A binder for this site must cover greasy side chains, satisfy the backbone hydrogen bonds of a strand edge, and accommodate the charged residues nearby. The target is a prepilin-type cleavage/methylation domain-containing protein from Alphaproteobacteria, or possibly one domain of it.

Target sequence: MILALGLILSLQAVTQARHAAAMAWEVRRAHTLLTHLMESAPRSFDEQQGDSDGFSWRVEVQLTGAERPVEVCRRSTTLTNIRSGRNYSAATLEACPPADPA

Starting minibinder, 91 residues: SEAVAIRLAAFFLNARRIMRENPDEYPGDDDIERGLKRMFPKFVKEFREETGNEEAVAELKRLYDAQMREIKRKGGKAFLKNPTLPVELNV

Folding the sequences together gives this model.
Amino acid sequence: MILALGLILSLQAVTQARHAAAMAWEVRRAHTLLTHLMESAPRSFDEQQGDSDGFSWRVEVQLTGAERPVEVCRRSTTLTNIRSGRNYSAATLEACPPADPA
Amino acid sequence: SEAVAIRLAAFFLNARRIMRENPDEYPGDDDIERGLKRMFPKFVKEFREETGNEEAVAELKRLYDAQMREIKRKGGKAFLKNPTLPVELNV
Repeated sequence: MILALGLILSLQAVTQARHAAAMAWEVRRAHTLLTHLMESAPRSFDEQQGDSDGFSWRVEVQLTGAERPVEVCRRSTTLTNIRSGRNYSAATLEACPPADPA
Repeated sequence: SEAVAIRLAAFFLNARRIMRENPDEYPGDDDIERGLKRMFPKFVKEFREETGNEEAVAELKRLYDAQMREIKRKGGKAFLKNPTLPVELNV
């Protein structure tokens, strides 16, 4: 009785550790992609989107309303894991892109 | 708050613009850092006068200090190249 219960509890702990490790790996992959997109996405008001590394991603730039002394924009990036539907997001503040073609 | 972060972003972006326009005045990492430290007190004074809110001023200073630690870690020249300032990261 006691040995069988100890084995069941040990198997549950291993399963929980595997799930935690898989989640941690997904979070690390998501963070890596978010950082890359925030640094490399084109500086444009046009919405950008695509797929990478099992995530669907979207980048958009929004006016914050701050104009003095410089115009400040918020760039928002959203990832969605294509299989799980889990979302990840990040935002940063930057100088607004020019209205004219760059 | 996001409102405070936006005002701080305006400070750093304007400082970066000034430094890019005057490269001879800001040749090295240390010169850039010292320039930011020189410019910030005037901005705090103006921010305090405009908001009348010491809680917001305290938040502004906390966000400034966090950003200055990152600028020191990466180097002032990296600050001049980087067009973005992190506000919040949601995971």

All structures and binding changes here are computed predictions, not laboratory measurements.

Initially, the binder's first helix lays I6, A9 and L13 across a patch including target V70, V72 and L93, while binder E2 forms a salt bridge with target R74. The binder's terminal strand pairs with the backbone of target S89 and L93. Each design makes swaps in the parent, the best binder so far.

## Design 1

Q: Would you expect A to V at position 9, N to D at 14, R to F at 17 and L to A at 85 to destabilise the complex?

A: Yes, it is predicted to be destabilised, so the parent stays. Binder A9 originally rests against target L93, and binder N14 against target P69. Valine might crowd that fit, but the variant cannot be placed reliably enough to tell.

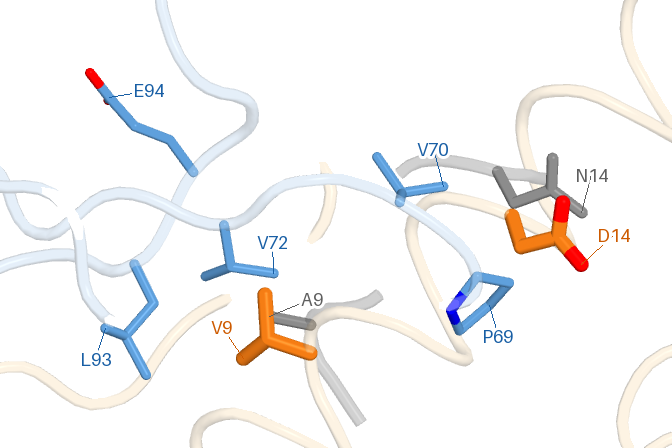
A to V at position 9 and N to D at 14, with old side chains gray, new ones orange, and target residues including P69 and L93 blue. Each close-up shows one of several predicted models, with close polar atoms joined by dashes; a bond that most other predictions lack is treated as absent in the text.

## Design 2

Q: A to K at position 10 and T to D at 84: good idea or bad idea for binding?

A: Bad idea; predicted binding drops. Binder position 84 trades packing against target T92 for a salt bridge with target R43, but target E94 lies close and may repel it. Binder K10 only grazes the surface, and binder I6, N14 and V87 each lose some packing.

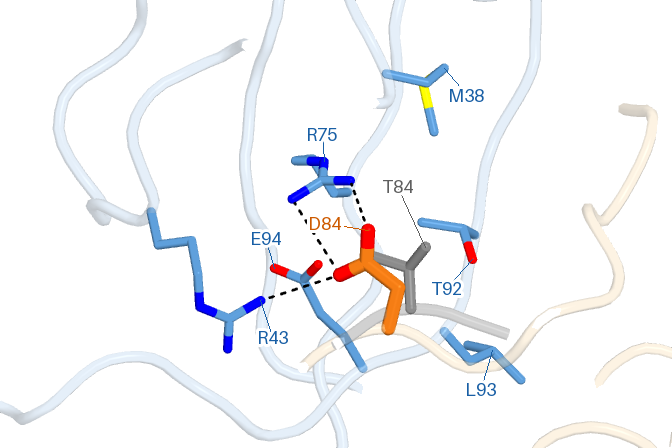
T to D at position 84, with target R43, T92 and E94.

## Design 3

Q: Does binding get worse or better with N to M at position 14 and V to W at 87?

A: Worse, the prediction says. Binder position 14 still touches target P69. Binder W87 reaches target M38 and A90 but gives up target L93, which the compact valine may cover better.

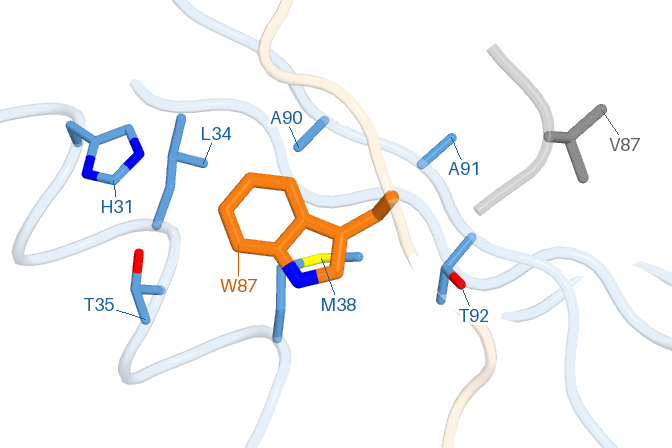
V to W at position 87, with target M38, A90 and T92 and the old binder laid onto the new pose.

## Design 4

Q: How do A to E at position 9, N to Q at 14, L to F at 85 and E to M at 88 affect recognition of the target?

A: Predicted recognition suffers greatly. No dependable arrangement emerges, so the new contacts are unknown. One plausible cost is placing a charge where binder A9 meets the greasy target L93.

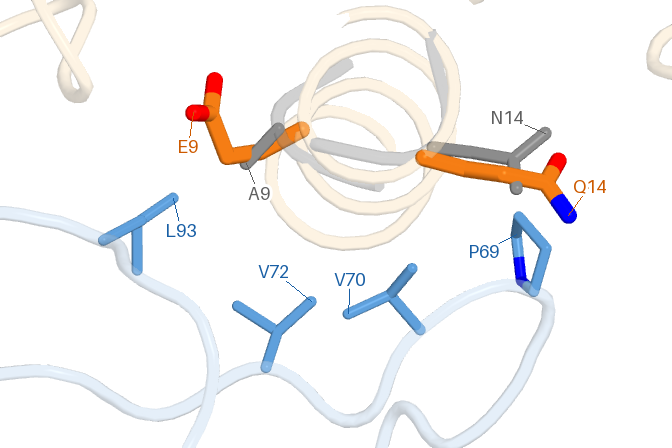
N to Q at position 14 and A to E at 9, with target P69, V72 and L93.

## Design 5

Q: Do A to L at position 5, A to Y at 9, T to R at 84 and E to I at 88 impair binding?

A: Yes, modelled binding is severely impaired. Binder A5 and A9 both lie near target L93, so enlarging them may push the helix away. That remains a guess, because the variant's placement is uncertain.

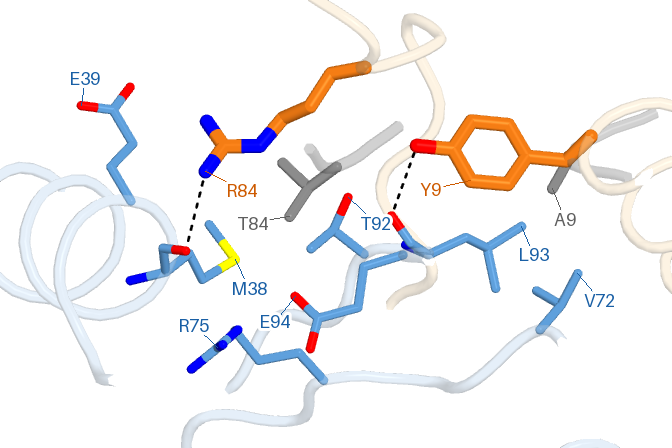
T to R at position 84 and A to Y at 9, with target T92, L93 and E94.

## Design 6

Q: Would you expect L to I at position 85 and V to Y at 87 to destabilise the complex?

A: No, predicted stability stays about the same, and the parent is kept. Binder position 85 exchanges a backbone hydrogen bond to target L93 for packing against it. Binder Y87 leaves target L93 and meets target A91. These gains and losses may balance.

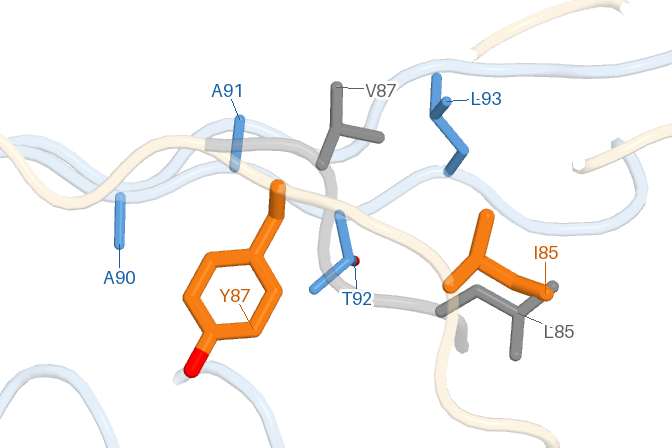
V to Y at position 87 and L to I at 85, with target A91, T92 and L93.

## Design 7

Q: I to H at position 6, A to S at both 9 and 10, and L to M at 13: good idea or bad?

A: Bad idea; computed binding drops sharply. In the parent, binder I6 nestles among target T64, V72 and L93. Making this helix face more polar probably undermines its hydrophobic packing, though there is no trustworthy pose to check.

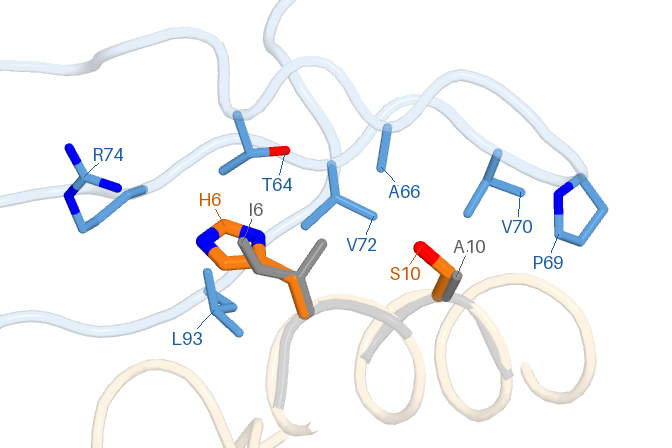
I to H at position 6 and A to S at 10, laid onto the parent's pose, with target T64, V72 and L93.

## Design 8

Q: Can you tell me whether binding gets worse or better with L to K at position 13, N to Y at 14, P to W at 83 and N to Y at 90?

A: It is expected to get worse. Binder K13 hydrogen-bonds to the backbone of target E71, but brings charge beside the nonpolar target V70, which may cost more. Binder Y14 adds contact with target V70, while binder W83 and Y90 change little. Binder I6 loses target V72, and a new salt bridge from binder E88 to target R74 does not rescue the design.

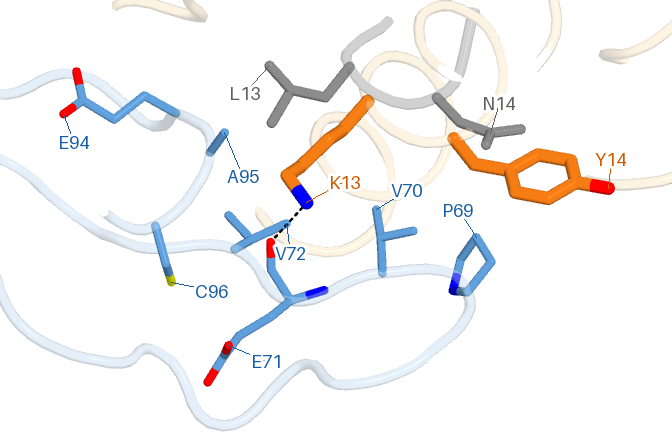
L to K at position 13 and N to Y at 14, with target P69, V70 and E71.

## Design 9

Q: Do L to F at position 13, T to S at 84 and P to L at 86 impair binding?

A: No, predicted binding improves, and this becomes the parent. Binder F13 keeps leucine's contacts and extends to target V72 and L93. Binder S84 and L86 touch only lightly, although removing proline may help the strand pair. Binder E88 gains a salt bridge to target R74 and a hydrogen bond to target S89. No single swap can take the credit.

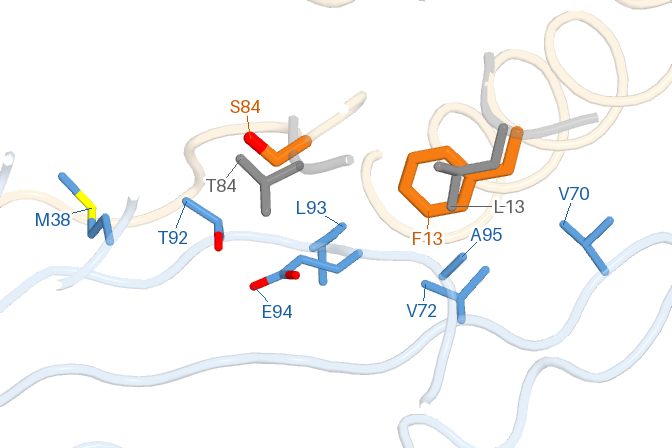
L to F at position 13 and T to S at 84, with target V70, V72, T92 and L93.

## Design 10

Q: Could you help me understand how N to F at position 14, L to W at 86 and V to Y at 87 affect recognition?

A: Modelled recognition suffers badly. Binder V87 had a backbone hydrogen bond to target A91 and packed along target A91 to L93; tyrosine rests against target M38 instead. Binder E88 also loses its bond to target S89. The disturbed strand pairing probably outweighs the new contacts of binder F14 and W86.

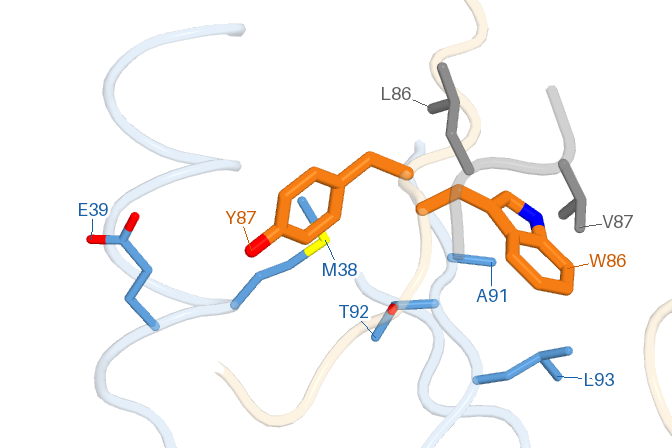
V to Y at position 87 and L to W at 86, with target M38, A91 and T92 and the old binder laid onto the new pose.

## Design 11

Q: Would you expect E to R at position 2 and I to V at 6 to destabilise the complex?

A: Yes, a large loss of stability is predicted. Binder position 2 loses its salt bridge and packing with target R74, whose positive charge it now shares. Binder V6 keeps isoleucine's partners, making the charge reversal the likelier cause, though the shorter side chain may contribute.

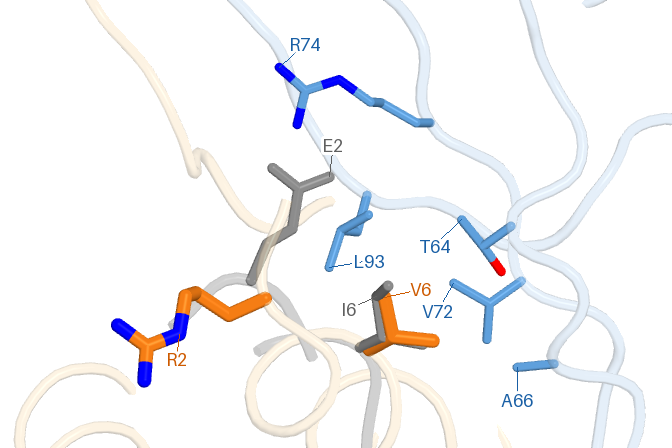
I to V at position 6 and E to R at 2, with target V72, R74 and L93.

## Design 12

Q: F to L at position 13, E to R at 49 and L to P at 86: good or bad for binding?

A: Bad; predicted binding falls. Binder L13 no longer reaches target V72 or L93, and binder E88 loses its bridge to target R74, perhaps because proline constrains the strand. Binder position 49, in the second helix, makes no lasting target contact.

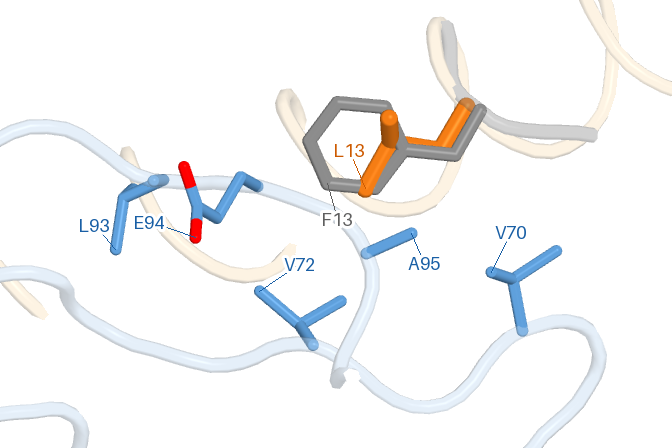
F to L at position 13, with target V70, V72 and L93.

## Design 13

Q: Is binding worse or better with A to V at position 9, F to L at 13, L to I at 85 and E to D at 88?

A: Worse, as modelled. Binder V9 picks up target V72 while binder L13 covers less, and binder I85 keeps its backbone bond. Binder D88 loses the links to target R74 and S89, plausibly because aspartate is too short.

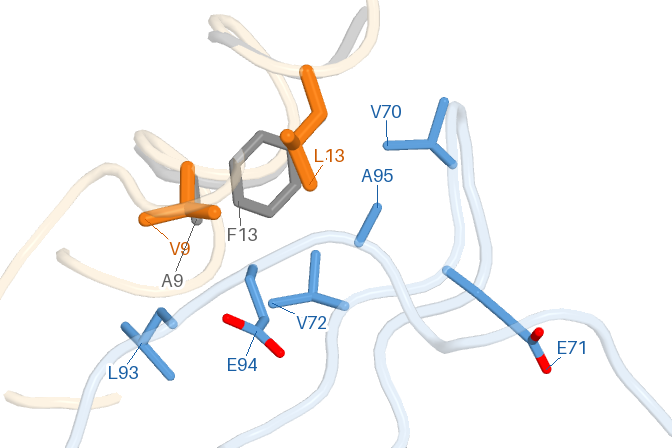
F to L at position 13 and A to V at 9, with target V70, V72 and L93.

## Design 14

Q: What do V to T at position 87 and E to D at 88 do to recognition?

A: Recognition is predicted to suffer. Binder T87 adds a hydrogen bond to the backbone of target A91 but sheds packing against target A91 and T92. Binder D88 again misses target R74 and S89, suggesting that charge needs sufficient reach.

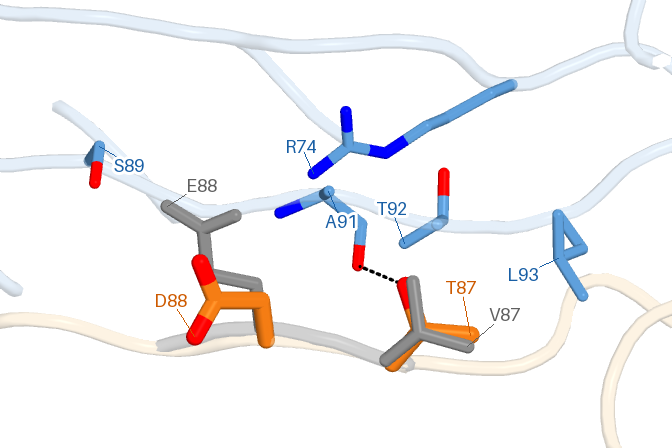
V to T at position 87 and E to D at 88, with target R74, S89 and A91.

## Design 15

Q: Do E to A at position 2, I to V at 6, K to R at 81 and E to D at 88 impair binding?

A: Yes, computed binding is greatly impaired. Binder positions 2 and 88 both lose their salt bridges to target R74, probably the main cost. Binder V6 retains its neighbours, and binder position 81 stays off the interface.

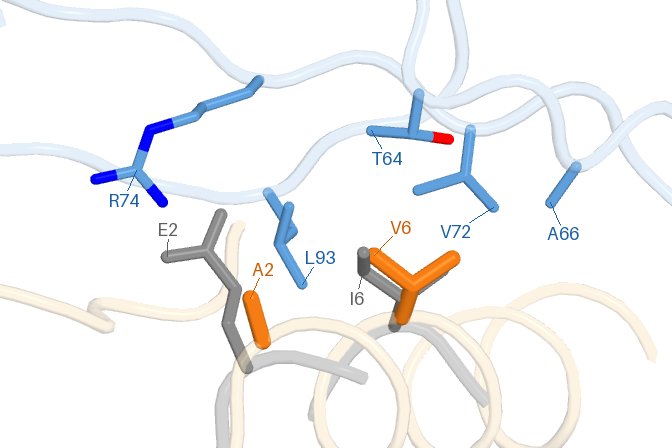
I to V at position 6 and E to A at 2, with target T64, V72 and R74.

## Design 16

Q: Would you expect F to M at position 13 and R to F at 16 to destabilise the complex?

A: No, it is predicted to be stabilised, and both swaps pass into the parent. Binder M13 keeps phenylalanine's partners except target L93, and binder position 16 has no persistent contact before or after. The contacts do not explain the gain, although in the starting design binder R16 sat near the like-charged target R43.

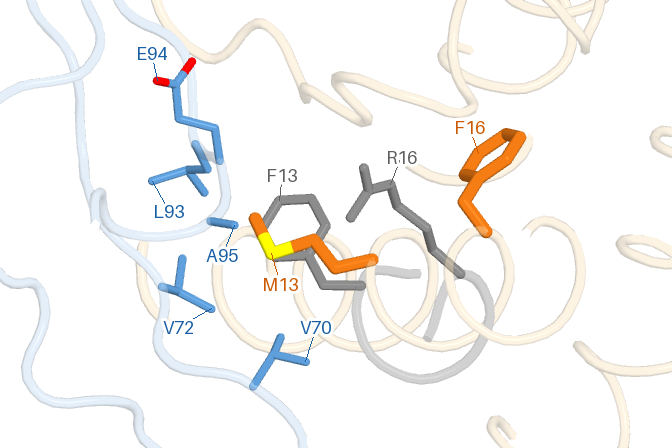
F to M at position 13 and R to F at 16, with target V70, V72 and A95.

## Design 17

Q: M to L at position 13 and S to T at 84: good idea or bad?

A: Neither, really. Predicted binding holds about steady, and the parent stays. Binder L13 loses target V72, while binder T84 gains packing against target T92. The binder's strand both gains and loses contacts, so the effects may cancel.

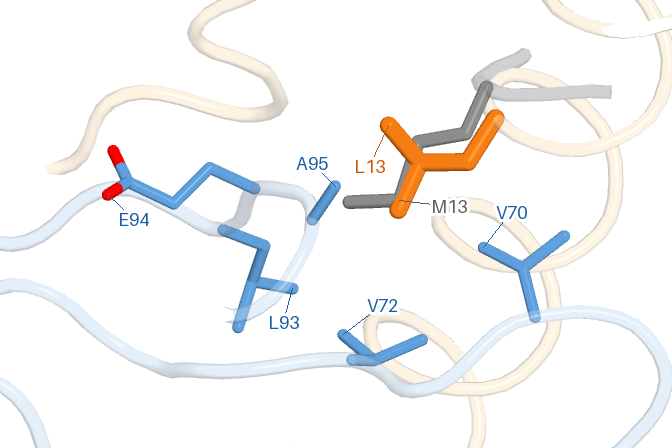
M to L at position 13, with target V70, V72 and A95.

## Design 18

Q: Does binding get worse or better with A to P at position 3, M to L at 13, P to F at 83 and S to T at 84?

A: Better, by prediction, and all four swaps are kept. Binder L13 again loses target V72, but binder T84 lies against target T92 and E94, and binder E2 regains packing with target R74. Since the swaps at 13 and 84 were neutral as a pair, binder P3, F83 or both probably matter. Neither makes substantial target contact, so their effect may be indirect.

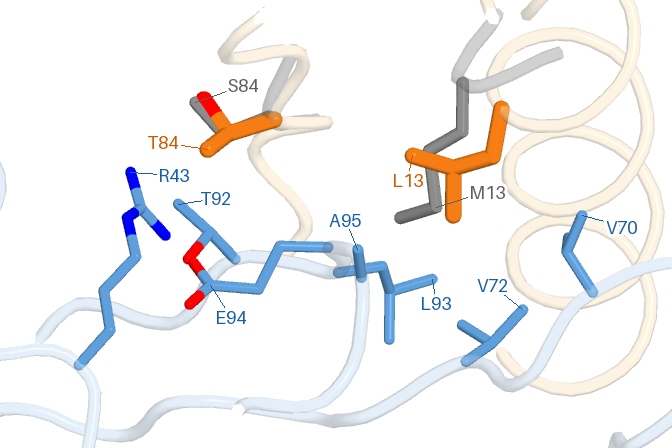
M to L at position 13 and S to T at 84, with target V70, T92 and E94.

## What the target wants

Design 18 is the overall best, predicted to bind far better than the start. Its net swaps are A to P at position 3, R to F at 16, P to F at 83 and P to L at 86.

Final sequence: SEPVAIRLAAFFLNAFRIMRENPDEYPGDDDIERGLKRMFPKFVKEFREETGNEEAVAELKRLYDAQMREIKRKGGKAFLKNFTLLVELNV

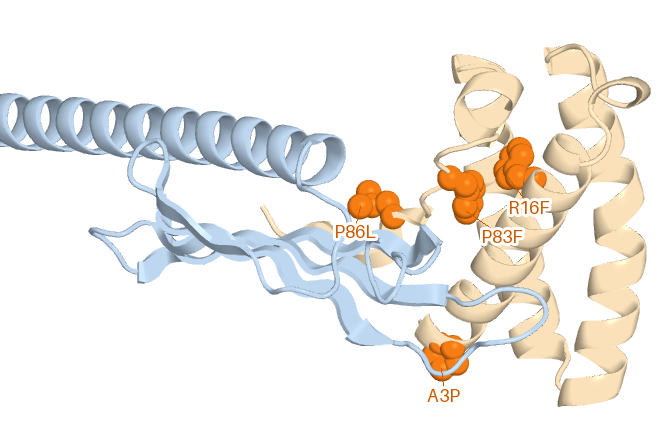
The whole final complex, with the target pale blue, the binder pale orange, and side chains that differ from the start as orange spheres.

On the binder's helix, the predictions favor a nonpolar face over target V70, V72 and L93: isoleucine at 6, a small alanine at 9, and leucine, methionine or phenylalanine at 13. They favor glutamates at binder positions 2 and 88, both reaching target R74. Along the binder's strand, they favor leucine over proline at 86 and a compact valine at 87, with backbone pairing to target S89, A91 and L93.

They disfavor polar or charged swaps on that helix face, larger residues at binder position 9, replacing binder N14, and removing or shortening either glutamate. Aromatic residues at binder position 87 are neutral at best. Because every design combines swaps, these single-position preferences remain inferences.